A nanobody against a cyanobacterial PIN domain protein

Our starting design is a 116-residue nanobody, modelled against a largely helical patch on a PIN domain-containing protein from Cyanophyceae. Every structure and effect described here comes from computer prediction, and real binding may differ.

Target: MADKIFIDTAAWIALLNSRDALHDKARLIMDNLMKQKHPLITTEFVLMEVADAISSPTVRSKTIDFIDNLLSLPILLIIPASQDLWKAGWQFYKQRPDKEWGLTESVL

Starting nanobody: QVQLVESGGGLVRTGGSLRLSCAASGSISGPLVFKWYRQAPGLQREWIATIHPFRPTKYASSVEGRFTGSRENEETVYLYLNNLEPEDTAVYYCEVNRIPYIDSYWGQGTQVTVSS

The predicted pose of the binder on its target:
């Protein structure tokens, strides 16, 4: 049973922004995960943060399209924003303030 | 290299119907999102429909109820144009994106002409 990989804000940004220093690595990793059909997870809070980070007028429509298209990625589970998720995420934030790369062995 | 080929355009009378197709070929894999646009002479390109692999098709209000998008398979989609009006005359274009990337591939377009 494969553990889900959490995709955080920085990982999405590296994937989307061709000028990001980690862009090529992010695409390679995503290509492999797609080939393996590896389960992925992210949250609506993360995606809102991505939208805020990549929202300049010249790329805004592409960012909107990208996020809308994620709803059609079968290996990706997007956890809805909710009061329960907020409480869990805030508890998690207080314990881990800065480790934002993907974890291969995390459960949620 | 990814190539898109639109087809199915032509001349049709008001009230008529056409079926456009868009086929992606080359080395492209993964879930594909297809979009249809049209451009009449002297006007800006107009979004018409988005055909998702696992969600309902979305339509621009100007064509909703008259146009229907469908997916034949992972690489081919159709756009059924019904109850056509002269205002629908345009070159119709297809765009494809592979999820979760933002790279776009475009076809050359297919002409639809609706006569009175």
């Amino acid at each position: 049973m494969a553990d889900k990989i959490f995709i955080d804000t920085a990982a999405w940004i590296a994937l989307l922004n061709s000028r990001d220093a980690l862009h090529d690595k992010a695409r390679l990793i995503m290509d492999n995960l797609m080939k393996q059909k590896h389960p992925l997870i992210t949250t609506e809070f993360v995606l809102m943060e991505v939208a805020d980070a990549i929202s300049s007028p010249t790329v805004r429509s592409k960012t909107i399209d990208f996020i809308d298209n994620l709803l059609s990625l079968p290996i990706l589970l997007i956890i809805p924003a909710s009061q329960d998720l907020w409480k869990a995420g805030w508890q998690f934030y207080k314990q881990r303030p800065d480790k934002e790369w993907g974890l291969t062995e995390s459960v949620l | 290299q990814v190539q898109l080929v639109e087809s199915g355009g032509g001349l049709v009378r008001t009230g008529g119907s056409l079926r456009l197709s868009c086929a992606a070929s080359g080395s492209i894999s993964g879930p594909l999102v297809f979009k249809w646009y049209r451009q009449a002479p002297g006007l800006q390109r107009e979004w018409i429909a988005t055909i998702h692999p696992f969600r309902p098709t979305k339509y621009a209000s100007s064509v909703e109820g008259r146009f229907t998008g469908s997916r034949e398979n992972e690489e081919t989609v159709y756009l059924y144009l019904n109850n056509l009006e002269p205002e629908d005359t345009a070159v119709y274009y297809c765009e494809v994106n592979r999820i979760p990337y933002i790279d776009s591939y475009w076809g050359q377009g297919t002409q639809v002409t609706v006569s009175s």

Numbering runs sequentially along each chain. The binder's CDR3 lays Ile99, Pro100, Tyr101 and Ile102 over target residues including Leu15, Leu16, Met30, Met34, Phe66 and Leu73. On either side, its Arg98 and Asp103 form salt bridges with target Asp31 and Arg27. CDR1 and CDR2 cover the target from Asp65 to Pro74. This design is the current lead until a candidate surpasses it.

1. Problem: Is predicted binding gained or reduced with p.Pro31Asp? Solution: Neither; it is about the same, and the lead stays. The CDR1 proline rests against target Leu73 and Pro74, while aspartate reaches only Pro74. The Leu73 contact therefore seems to matter little.

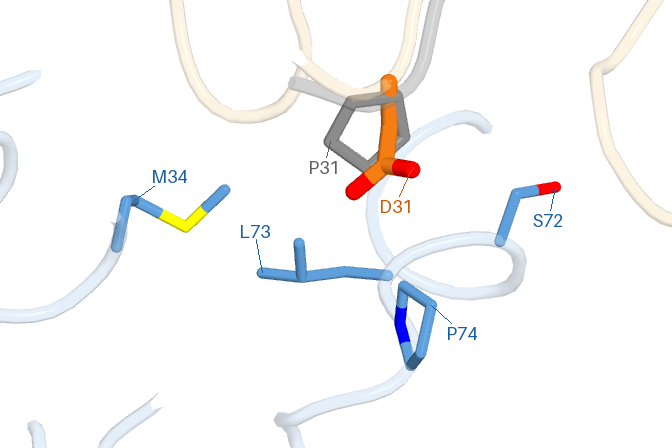
Binder p.Pro31Asp near target Leu73 and Pro74, with the old side chain gray, the new one orange and target residues blue. Only one of the repeated predictions is pictured each time, with dashes for its possible hydrogen bonds; only those that persist from model to model count as bonds in the text.

2. Problem: How does p.Tyr101Ile affect the computed thermodynamic favourability of binding? Solution: It is essentially unaffected. Isoleucine gives up this CDR3 tyrosine's hydrogen bonds to target Asp31 and its contact with Leu15, but lies against Arg27, Met30 and Asp31. Nonpolar contact may suffice here. We keep tyrosine.

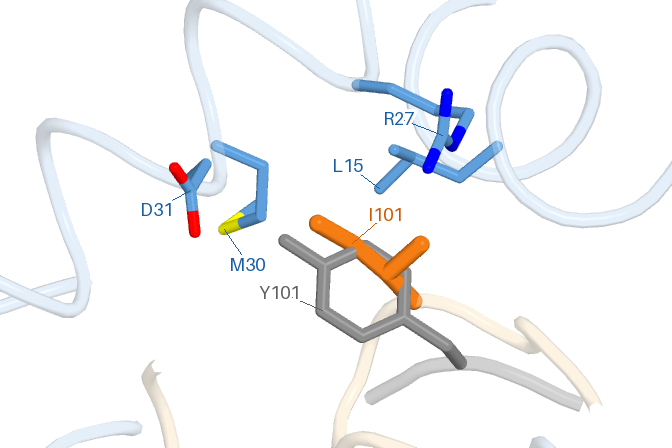
Binder p.Tyr101Ile with target Leu15, Arg27, Met30 and Asp31.

3. Problem: How does p.Pro100Gly change modelled binding? Solution: It leaves binding much as it is, and proline stays. At the CDR3 tip, proline nestles among target Leu15, Met30, Met34 and Leu73, whereas glycine only grazes this hydrophobic hollow. Binder Tyr101 gains contacts, including one with target Met34, which may compensate.

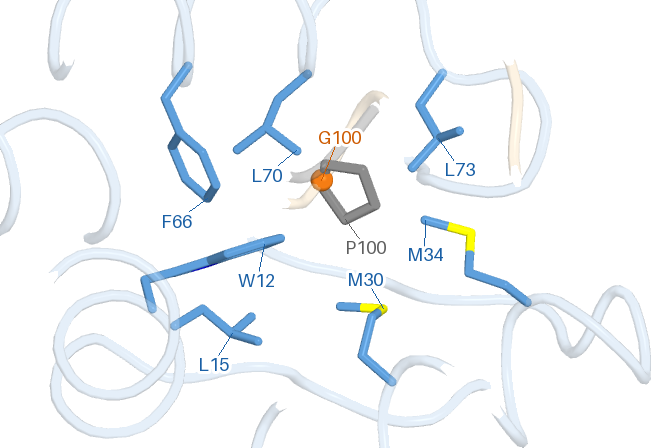
Binder p.Pro100Gly amid target Leu15, Met30, Met34 and Leu73.

4. Problem: If you tried p.Asp103Pro, what would you anticipate for binding? Solution: A predicted decline, so we set it aside. The CDR3 salt bridge to target Arg27 disappears, and distant binder Arg55 loses its hydrogen bonds to target Asp68 and Ser72. Proline restricts the backbone, so it may disturb how the whole binder sits.

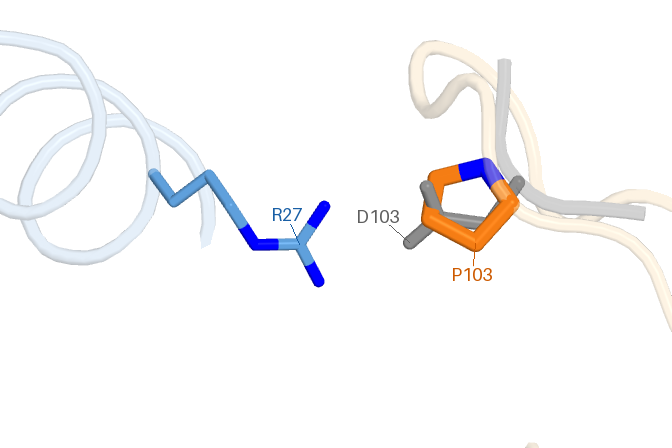
Binder p.Asp103Pro beside target Arg27.

5. Problem: Is binding expected to be gained or reduced with p.Pro100Phe? Solution: Sharply reduced, and the lead stands. Proline fits beside target Met30 and Met34, but with phenylalanine the binder cannot be placed reliably, leaving no contacts to read. Since glycine is tolerated, excess bulk is the likely trouble.

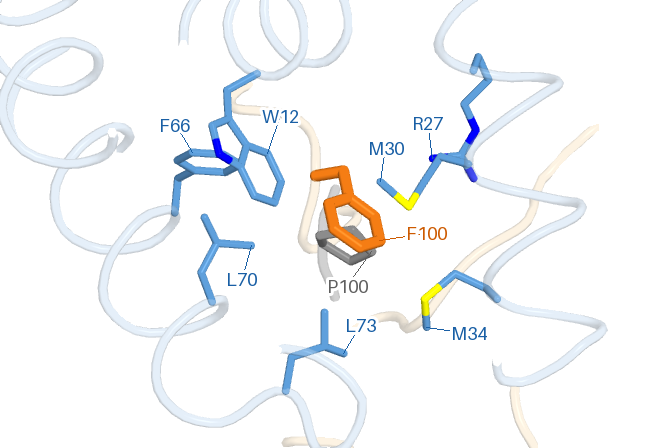
Binder p.Pro100Phe near target Trp12, Met30, Met34 and Phe66.

6. Problem: What does p.Val33His do to the predicted favourability of binding? Solution: It goes down, so valine remains. This CDR1 valine leans on target Asn69. Histidine hydrogen-bonds to that residue instead, but binder Pro53, Arg55 and Pro100 each lose contact with parts of the target. The larger ring may nudge neighbouring loops away.

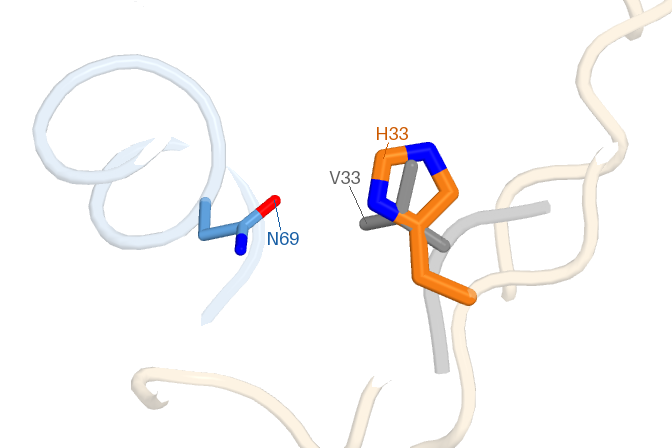
Binder p.Val33His next to target Asn69.

7. Problem: How, briefly, does p.Asp103Ser change computed binding? Solution: It leaves it about as is, and the lead is unchanged. Serine also forfeits the salt bridge to target Arg27, with no steady contact in its place. That bridge thus looks dispensable, which points to backbone restriction as proline's difficulty here.

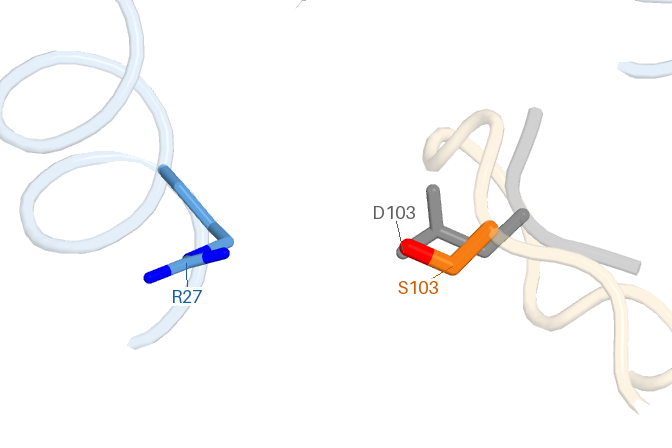
Binder p.Asp103Ser beside target Arg27.

8. Problem: What outcome would you anticipate from p.Phe34Val? Solution: An improvement in predicted binding, and this candidate becomes the current lead. Neither side chain at this CDR1 position holds a contact with the target. Elsewhere, binder His52 gains a hydrogen bond to target Asn69 and Phe54 settles against Ser72 and Leu73. Binder Pro31 leaves target Leu73 and Pro74, and Pro53 leaves Ser72. The effect appears indirect: a smaller residue within the fold may let the loops reseat.

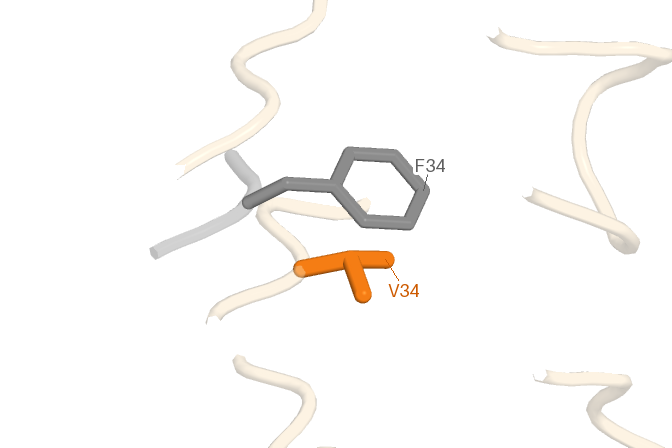
Binder p.Phe34Val, with no target residue near enough to be drawn.

9. Problem: Does p.Ile102Arg gain or reduce modelled binding? Solution: Neither, so we retain isoleucine. In the current lead, this CDR3 residue touches target Leu16, Lys62 and Phe66. Arginine keeps Leu16 and Phe66 and trades Lys62 for Ile54. Its long hydrocarbon stem can probably stand in for a nonpolar side chain.

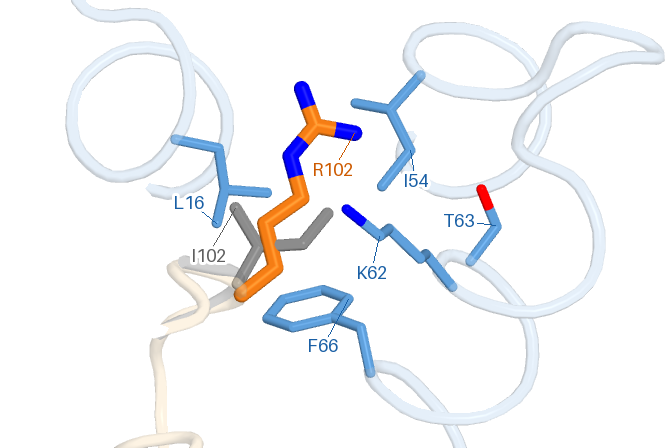
Binder p.Ile102Arg among target Leu16, Ile54, Lys62 and Phe66.

10. Problem: With binder Val34 in place, how does p.Pro100Phe affect the expected favourability of binding? Solution: It falls steeply, and proline is kept. The snug contact with target Met30 and Met34 again gives way to an uncertain placement of the binder. The reseated loops apparently leave no more room for an aromatic ring.

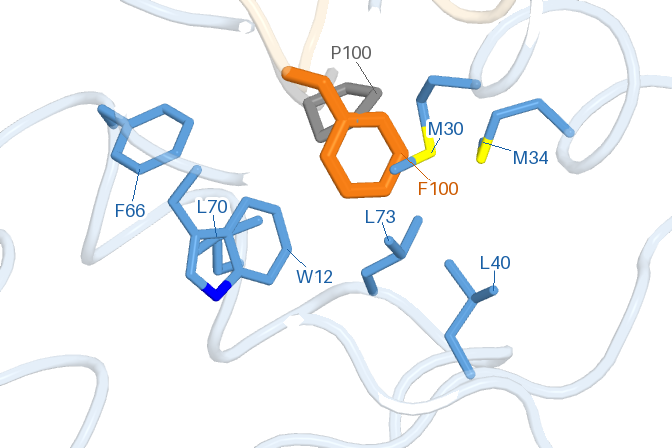
Binder p.Pro100Phe near target Met30, Met34, Leu70 and Leu73.

11. Problem: In short, what does p.Val33Gln do to predicted binding? Solution: It erodes it, and the lead holds. Valine now just brushes target Asn69, and glutamine finds no lasting partner. Although binder Pro100 gains contacts, Lys35 loses its salt bridge to target Asp65 and His52 its hydrogen bond to Asn69. The longer side chain may crowd its neighbours.

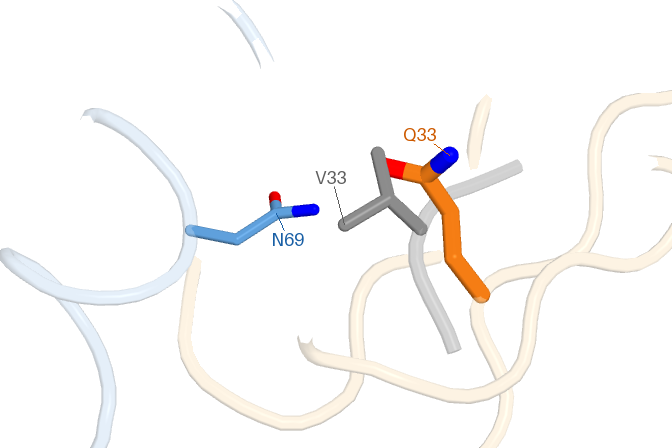
Binder p.Val33Gln next to target Asn69.

12. Problem: If you tried p.Val33Ile, what would you expect for binding? Solution: A computed decline, so valine stays. Isoleucine presses more fully against target Asn69 with no other change in contacts, which leaves the result unexplained. Histidine, glutamine and isoleucine are all larger than valine, suggesting a size limit.

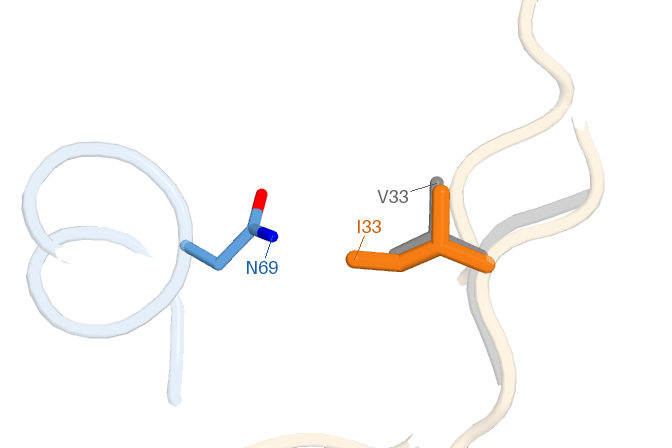
Binder p.Val33Ile next to target Asn69.

13. Problem: Is predicted binding gained or reduced with p.Pro31Ile? Solution: Reduced, and we pass it over. Proline now touches target Met34, and isoleucine adds Pro74. However, binder Phe54 leaves target Ser72 and Leu73, and His52 switches from Asn69 to Ser72. Aspartate was tolerated in the starting design, so the cost may lie in this branched side chain unsettling CDR2.

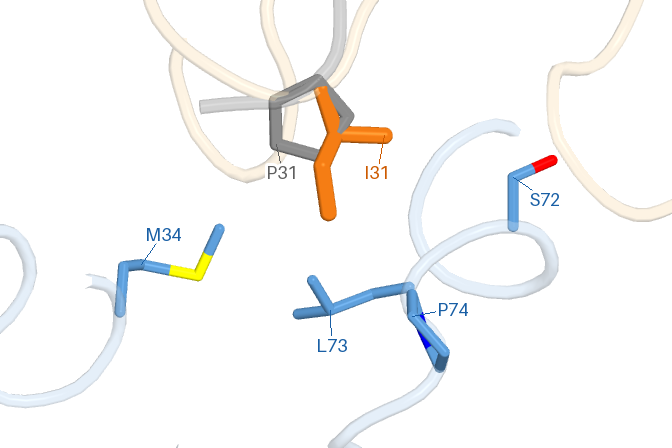
Binder p.Pro31Ile with target Met34 and Pro74.

14. Problem: How is the modelled favourability of binding affected by p.Pro100Leu? Solution: It drops a long way, and the lead stays. Leucine reaches beyond target Met30 and Met34 to Trp12, Leu70 and Leu73. Meanwhile, binder Arg98 loses its salt bridge to target Asp31, and Tyr101 loses Met30 and its hydrogen bond to the Asp31 backbone. Overfilling the hollow probably displaces the rest of CDR3.

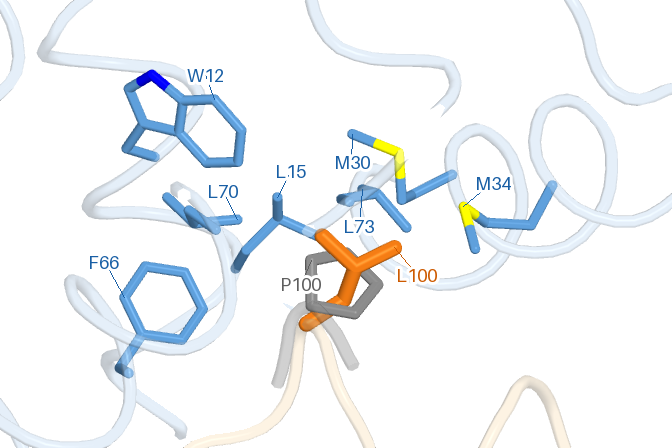
Binder p.Pro100Leu amid target Trp12, Met30, Met34, Leu70 and Leu73.

15. Problem: Put briefly, how does p.His52Asn change predicted binding? Solution: It boosts binding, giving us a new current lead. This CDR2 histidine hydrogen-bonds to target Asn69, whereas asparagine bonds to Ser72. Binder Val33 settles back onto Asn69, though binder Glu95 comes near the similarly charged target Asp65. A compact amide may suit this polar spot better than a ring.

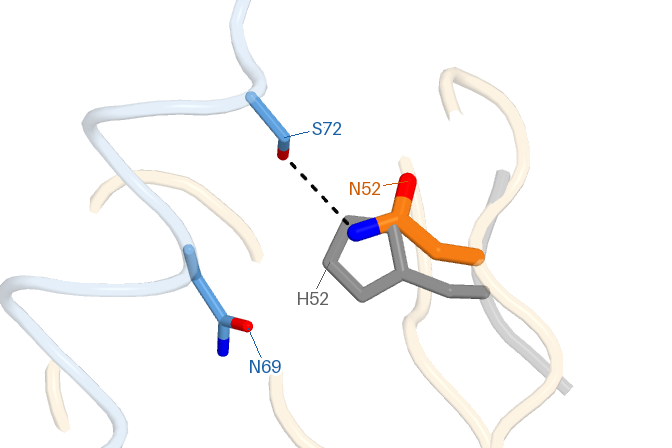
Binder p.His52Asn with target Asn69 and Ser72.

16. Problem: What would you anticipate from p.Ile99Phe? Solution: A decline in computed binding, so isoleucine remains. The CDR3 ring keeps isoleucine's contacts with target Asn69 and Leu73 and adds Met34. Binder Pro100 and Tyr101 also gain contacts, but Pro31 loses target Met34, Val33 loses Asn69 and Asn52 loses Ser72. The added bulk seems to push CDR1 and CDR2 aside.

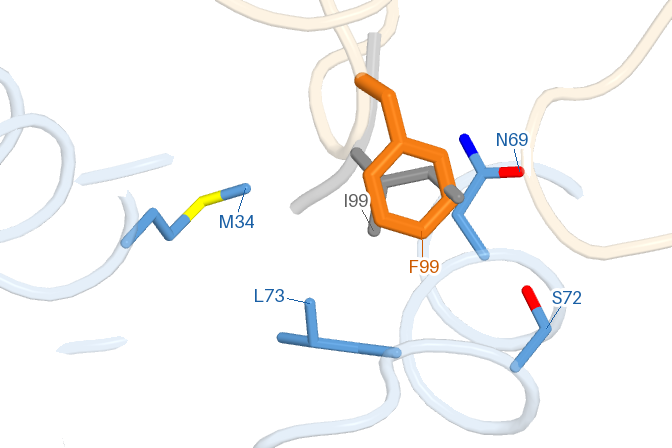
Binder p.Ile99Phe among target Met34, Asn69 and Leu73.

17. Problem: Is modelled binding gained or reduced with p.Lys35Phe? Solution: Reduced, and lysine stays. At the end of CDR1, lysine forms a salt bridge with target Asp65. Phenylalanine merely lies against that acid, and binder Tyr101 loses its hydrogen bond to the target Asp31 backbone. A nonpolar ring is probably a poor partner for the charge.

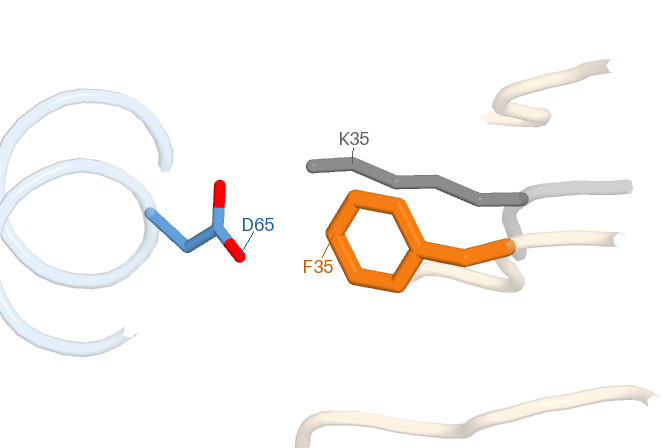
Binder p.Lys35Phe facing target Asp65.

The best design overall carries p.Phe34Val/p.His52Asn. It is predicted to bind far better than the starting design, with a confidently modelled interface.

Final nanobody: QVQLVESGGGLVRTGGSLRLSCAASGSISGPLVVKWYRQAPGLQREWIATINPFRPTKYASSVEGRFTGSRENEETVYLYLNNLEPEDTAVYYCEVNRIPYIDSYWGQGTQVTVSS

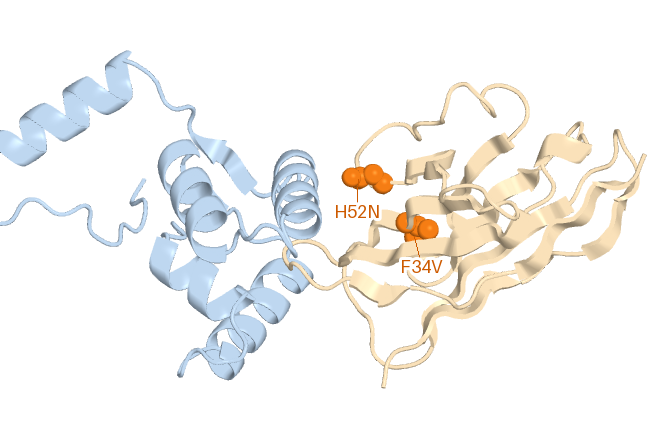
The final complex, with the target pale blue, the binder pale orange and the side chains that differ from the start as orange spheres.

What, then, does this target want? The predictions favour a CDR3 that covers its hydrophobic patch without overfilling it: Ile99 against target Asn69 and Leu73, and a small residue at binder position 100 beside Met30 and Met34. Binder positions 101 and 102 are more forgiving, accepting isoleucine and arginine respectively. Binder Arg98 pairs with target Asp31 but was never varied, while Asp103's salt bridge appears optional.

Across the other loops, the predictions favour a positive Lys35 facing target Asp65, a compact Val33 at Asn69, and a small polar Asn52 bonding to Ser72, with binder Phe54 lying over Ser72 to Pro74. Valine is preferred to phenylalanine at binder position 34, away from the interface. In the binder, they argue against leucine or phenylalanine at 100, phenylalanine at 35 or 99, larger residues at 33, isoleucine at 31 and proline at 103. On this surface, a bigger side chain that touches more of the target often lowers predicted binding.